A bundle of helices poses a chemical problem for a binder. Most of its backbone hydrogen bonds are already satisfied, so a partner must fit its side chains and repay the cost of stripping water from polar groups. The target here was a four-helix bundle copper-binding protein from Bacillales, possibly just one domain of it, and the binder was a nanobody. All structures and binding outcomes were computer predictions, with nothing measured.

Target sequence: MIVRACNHCYDACLKEEHVNMMLESIRLDRECADICSFLAQAIGRGTPFISELAKVCDKICESCGNECKKHDHEQCQKCAEACL

Starting nanobody: QVQLQESGGGLVQAGGSLRLSCAASGRTDSLLSMGWFRKAPGKEREFVAAIRLYYGRTYYADSVKGRFAFSRDNAKNTVYLQMNSLKPEDTAVYYCVAADLKGNVRRIDEYPSYWGQGTQVTVSS

Modelled complex:
Amino acid sequence: MIVRACNHCYDACLKEEHVNMMLESIRLDRECADICSFLAQAIGRGTPFISELAKVCDKICESCGNECKKHDHEQCQKCAEACL
Amino acid sequence: QVQLQESGGGLVQAGGSLRLSCAASGRTDSLLSMGWFRKAPGKEREFVAAIRLYYGRTYYADSVKGRFAFSRDNAKNTVYLQMNSLKPEDTAVYYCVAADLKGNVRRIDEYPSYWGQGTQVTVSS
Repeated sequence: MIVRACNHCYDACLKEEHVNMMLESIRLDRECADICSFLAQAIGRGTPFISELAKVCDKICESCGNECKKHDHEQCQKCAEACL
Repeated sequence: QVQLQESGGGLVQAGGSLRLSCAASGRTDSLLSMGWFRKAPGKEREFVAAIRLYYGRTYYADSVKGRFAFSRDNAKNTVYLQMNSLKPEDTAVYYCVAADLKGNVRRIDEYPSYWGQGTQVTVSS
């Protein structure tokens, strides 16, 4: 599940010794988890904005996945697989 | 809530082409992705192709990339899989799948919402 994978990656990357090399992944993990969670809730409420929200969510997931796959850490690779 | 109906399967000579169709009915306004899986005798189900309906991005398994192409009607209720340069190893039951939540489109089985009944594709030598 994307939300869980991104939140796990977020937490795990903050604990890495070289966290300063992972700041963009950490930022995108948070954004990706948040937008996917919001989209799920908005769908449940019958949002009239499904097209716009889904496009933004897909774009953020693409950016998050592409950034995370740059890193060899297992949490980053699993996050990239979930997002892409 | 959502029903998927496949069509377009059949028997074809190797090197030939088929176009599969999948029509979605019911509560389709919440669908975010549609795709295809296939099951060959003695093998596990495998991902074939998927599309993110609003974004329009398509995904293909490596084994079909360059030979299969996804398309859809503007109505968003019907998707097509054009299958070209068919090989005997493409022989399988092809299942239409759909998801009503954002997920990994290549792993629809982690986020399955709906499965069709399947359509047989047979590619003879």

Residues are numbered sequentially along each chain, without an antibody numbering scheme. Every substitution was made in the nanobody, and each step was compared with the parent, the best design up to that point. The first parent could not be placed reliably on the target.

Incorporating arginine 52 to leucine in CDR2 and leucine 101 to phenylalanine in CDR3 reduced predicted affinity. The pair removed a charge and added hydrophobic surface, but the binder's position stayed uncertain, so no contact explained the decline.

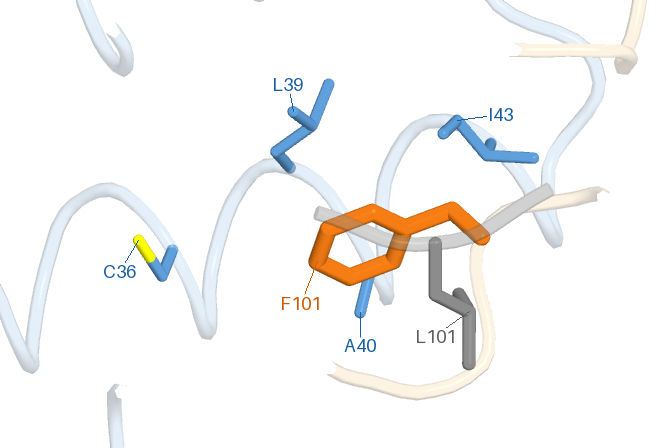
Leucine 101 to phenylalanine is shown near target Cys36, Leu39, Ala40 and Ile43, with the old side chain gray, the new one orange and target residues blue. The close-ups each come from a single predicted structure, whose polar contacts are dashed; the text follows the consensus of the predictions, so the two can differ.

In a word, the prediction for leucine 32 to isoleucine, in CDR1, was worse. Isoleucine branches closer to the backbone, which can alter packing, but neither version gave a trustworthy complex in which to check this.

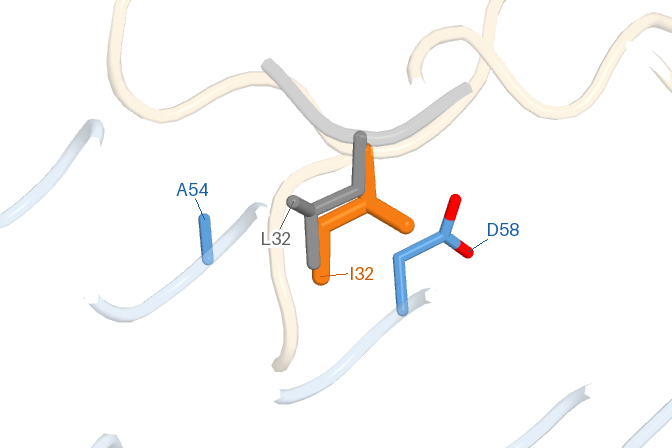
Leucine 32 to isoleucine is shown near target Ala54 and Asp58, with the old binder laid onto the new pose.

The modelled interaction suffered with tyrosine 54 to glycine, in CDR2. Losing the ring may have cost packing surface or loosened the loop, although the binding geometry remained unresolved.

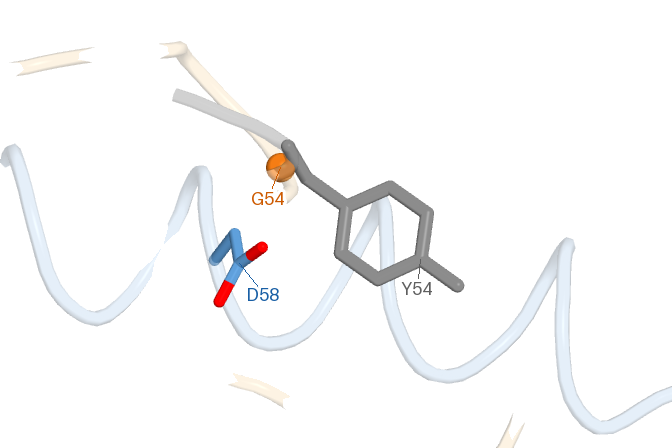
Tyrosine 54 to glycine is shown near target Asp58, with the old binder overlaid on the new pose.

The next variant combined serine 30 to aspartate in CDR1 with arginine 52 to tyrosine and tyrosine 54 to tryptophan in CDR2. It was predicted to bind more weakly than the parent. Extra aromatic bulk and a more negative charge brought no dependable contacts, and their effects could not be separated.

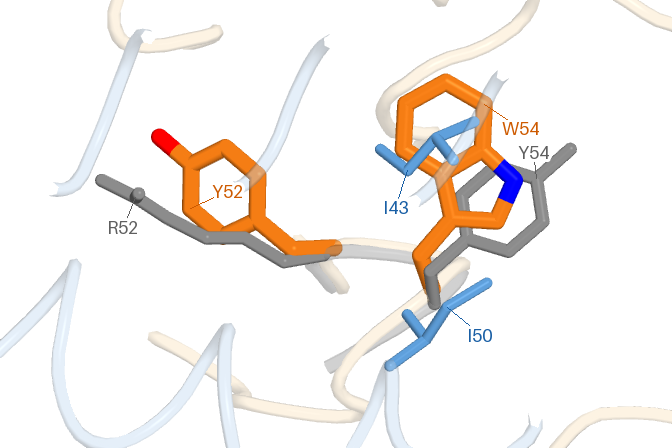
Tyrosine 54 to tryptophan and arginine 52 to tyrosine are overlaid on the new pose near target Ile43 and Ile50.

With leucine 32 to methionine and tyrosine 55 to isoleucine, in CDR1 and CDR2, the complex kept about the same computed strength. This variant did settle into a defined position, with Met32 against target Leu39 and Ala54, and Ile55 against target Asp58. A clearer placement had not brought a better prediction of binding, and the parent was retained.

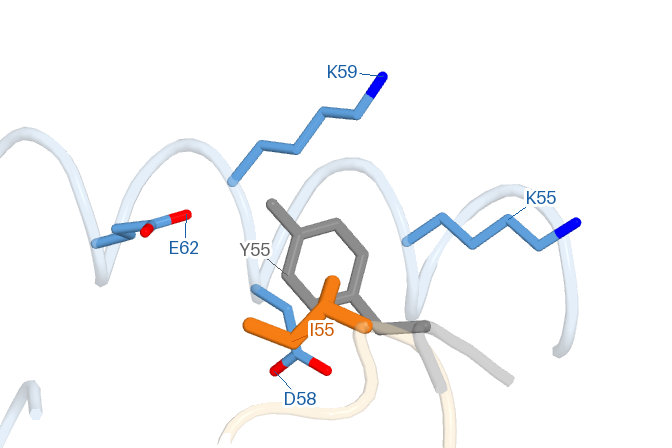
Tyrosine 55 to isoleucine is shown with target Lys55, Asp58, Lys59 and Glu62.

Introducing arginine 57 to tyrosine, in CDR2, lowered the expected affinity. The lost positive charge might have mattered, but there were no reliable contacts to compare.

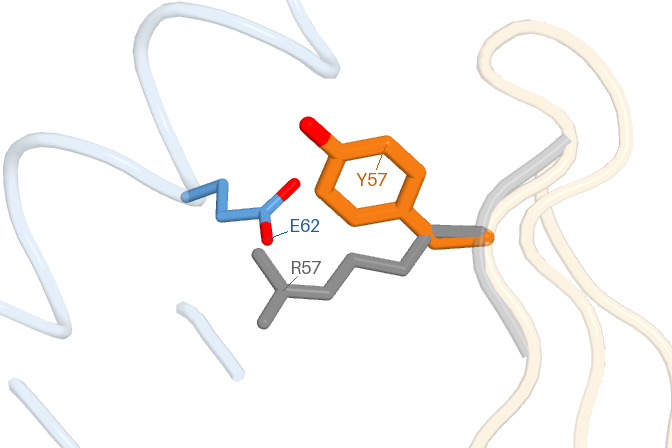
Arginine 57 to tyrosine is shown near target Glu62, with the old binder laid onto the new pose.

For arginine 52 to glutamate with lysine 102 to leucine, in CDR2 and CDR3, the computed verdict was worse. One positive charge was reversed and another removed. That could disfavor binding near acidic residues, though the uncertain placement left this a guess.

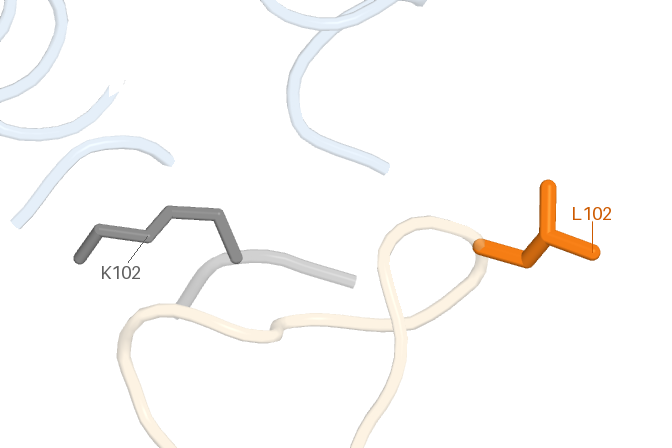
Lysine 102 to leucine is overlaid on the new pose, with no target residue close enough to draw.

The predicted interaction was essentially unaffected by glutamate 110 to methionine, in CDR3. Removing this acid did not help the binder find a definite site, and the parent stayed.

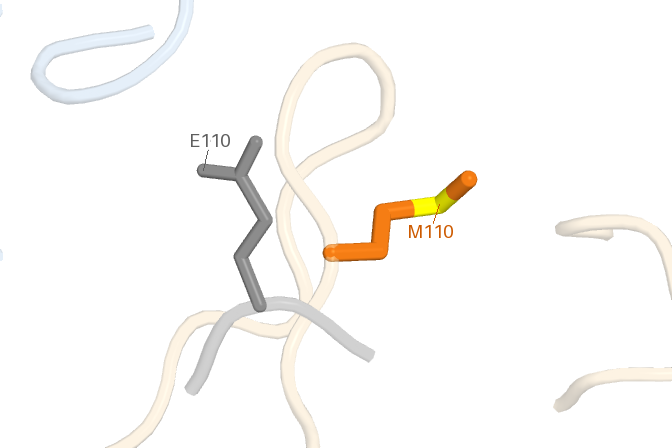
Glutamate 110 to methionine is overlaid on the new pose, with no target residue within drawing range.

A variant carrying leucine 32 to tryptophan in CDR1 and arginine 106 to tyrosine in CDR3 was the weaker binder in the model. Aromatic rings can bury much surface when they fit, but neither found an identifiable partner.

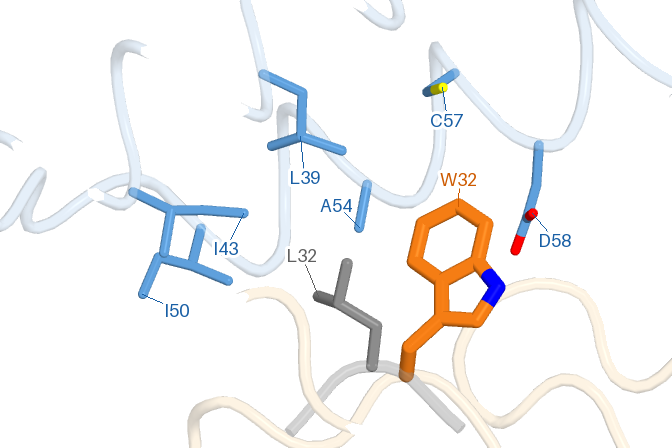
Leucine 32 to tryptophan is shown among target Leu39, Ile43, Ile50, Ala54, Cys57 and Asp58.

Owing to tyrosine 55 to aspartate, in CDR2, the modelled complex weakened. Its geometry was unresolved, but Ile55 had earlier lain against target Asp58, so repulsion between two acids was a plausible cause.

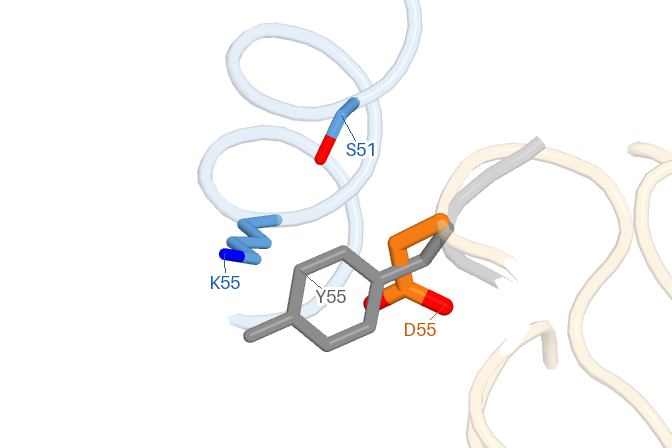
Tyrosine 55 to aspartate is shown near target Ser51 and Lys55, with the old binder overlaid on the new pose.

Incorporating tyrosine 55 to alanine in CDR2 and glycine 103 to valine in CDR3 greatly boosted predicted affinity. The binder now had a well-defined position, with Ala55 resting on target Asp58 and Val103 just grazing target Ile2. A small, neutral side chain may have let CDR2 approach more closely, while valine may have stiffened CDR3. Neither was tried alone, so the credit belonged to the pair, and this variant became the parent.

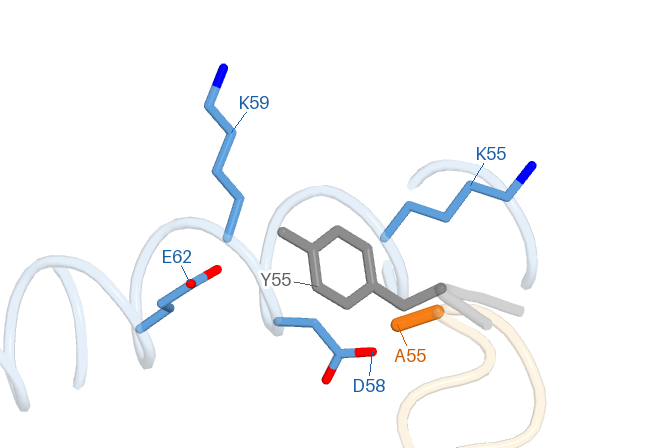
Tyrosine 55 to alanine is shown with target Lys55, Asp58, Lys59 and Glu62.

Three CDR2 substitutions, arginine 52 to asparagine, tyrosine 54 to serine and tyrosine 59 to isoleucine, were together far worse in the prediction. In the parent, Tyr54 lay across target Ile50, Ser51 and Ala54, Arg52 brushed target Asp58, and Tyr59 had no consistent partner. The variant lost its defined placement. Serine could hardly cover the same helical surface as a ring, making it a likely but unproven contributor.

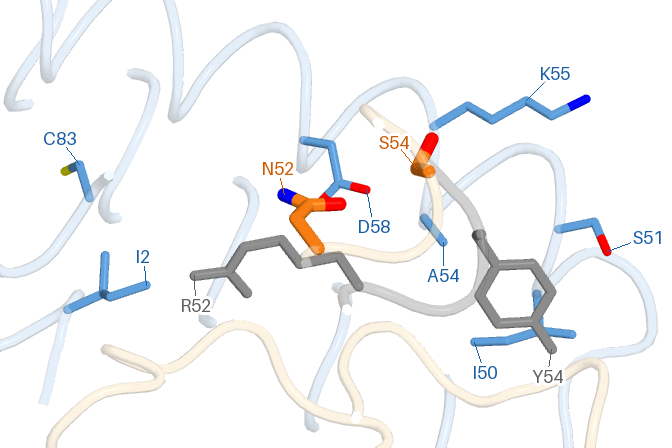
Tyrosine 54 to serine and arginine 52 to asparagine are shown with target residues including Ile50, Ser51, Ala54 and Asp58.

The computed interaction suffered heavily with aspartate 29 to isoleucine in CDR1, plus arginine 52 to leucine and arginine 57 to histidine in CDR2. The parent's Arg57 formed a salt bridge with target Glu62, while Arg52 and Asp29 lightly touched target Asp58 and Ile50, respectively. The variant could no longer be placed with confidence. Histidine is shorter than arginine and mostly uncharged, so losing that bridge, along with the charge near Asp58, offered a reasonable explanation.

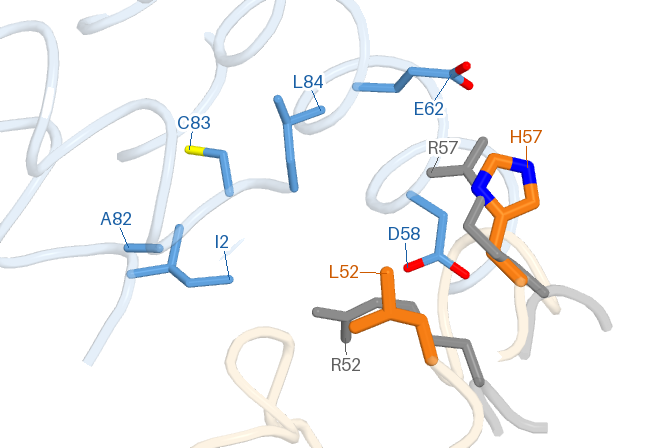
Arginine 52 to leucine and arginine 57 to histidine are laid onto the earlier design's pose near target Asp58, Glu62 and Leu84.

The lysine 102 to arginine variant, altered in CDR3, was predicted to be the stronger binder. Lys102 had packed against target Ile2, Cys36, Cys57, Asp58 and Cys61, forming a salt bridge with Asp58. Arg102 gave up Ile2 but kept the cysteine contacts and the bridge, and added a hydrogen bond to the backbone of target Cys83. Its broad guanidinium group can serve several acceptors at once, which probably explained the gain. Elsewhere, binder Arg52 settled against Asp58, while binder Tyr111 lost contact with target Met1. This variant became the parent.

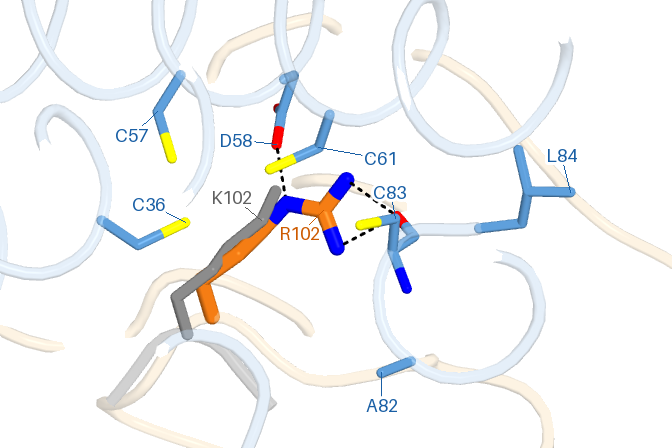
Lysine 102 to arginine is shown with target residues including Cys36, Cys57, Asp58, Cys61 and Cys83.

Owing to aspartate 29 to serine in CDR1, with aspartate 100 to asparagine and glutamate 110 to arginine in CDR3, the modelled complex strengthened. The contacts did not explain why. Before and after, position 29 only skimmed target Ile50, position 100 only skimmed target Ile43, and position 110 had no steady partner. A more positive binder may have suited the site's acidic residues, though removing Glu110's charge alone had made little difference in the first parent. All three were carried forward.

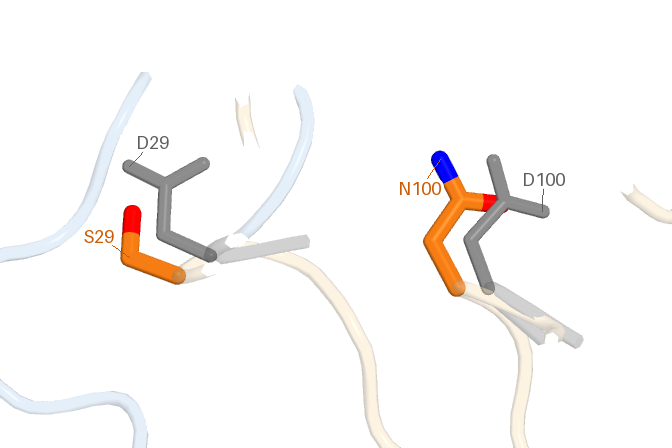
Aspartate 29 to serine and asparagine replacing aspartate 100 are shown with no target residue near enough to draw.

Incorporating tyrosine 54 to histidine, in CDR2, left predicted affinity about the same. The smaller ring still covered target Ile50, Ser51 and Ala54, apparently enough to compensate for losing target Lys55 and the contact between binder Ala55 and target Asp58. The parent kept its tyrosine.

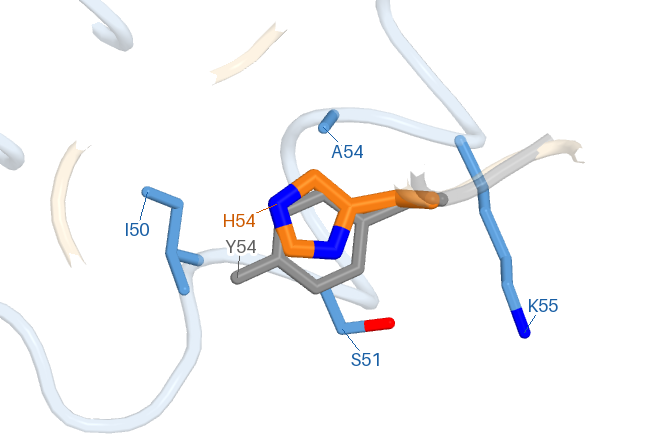
Tyrosine 54 to histidine is shown against target Ile50, Ser51, Ala54 and Lys55.

The best design overall therefore carried Ser29, Ala55, Asn100, Arg102, Val103 and Arg110. It had a confidently modelled interface and was predicted to bind far better than the starting nanobody.

Final nanobody: QVQLQESGGGLVQAGGSLRLSCAASGRTSSLLSMGWFRKAPGKEREFVAAIRLYAGRTYYADSVKGRFAFSRDNAKNTVYLQMNSLKPEDTAVYYCVAANLRVNVRRIDRYPSYWGQGTQVTVSS

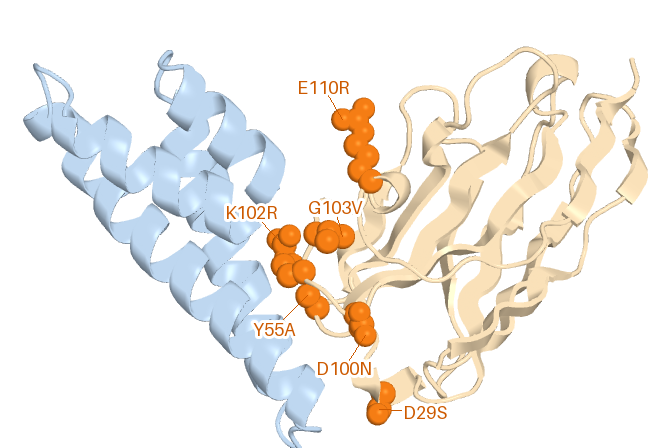
The whole final complex is shown with the target pale blue, the binder pale orange and side chains that differ from the start as orange spheres.

The predictions favored a binder that met this target's acids with long, positive side chains. Arg102 had the clearest support, reaching among target Cys36, Cys57 and Cys61 while pairing with Asp58 and the backbone of Cys83. Binder Arg57 and Arg107 bridged to target Glu62 and Glu81, and Arg52 lay against Asp58. Binder Arg52 and Asn104 also hydrogen bonded to the target backbone at Leu84 and Glu81, respectively.

Alongside that network, the models favored leucine at binder position 32 against target Leu39, Ile43 and Ile50, and a ring at 54, either tyrosine or histidine, across Ile50, Ser51 and Ala54. Binder Tyr111 rested on target Met1 in the final model. Small, neutral Ala55 was favored in company with Val103, as was a more positive periphery. The predictions argued against an acid at 55, removing the ring at 54, or giving up Arg57. Every variant that replaced Arg52 or added aromatic bulk also fared worse, though those substitutions always came with others.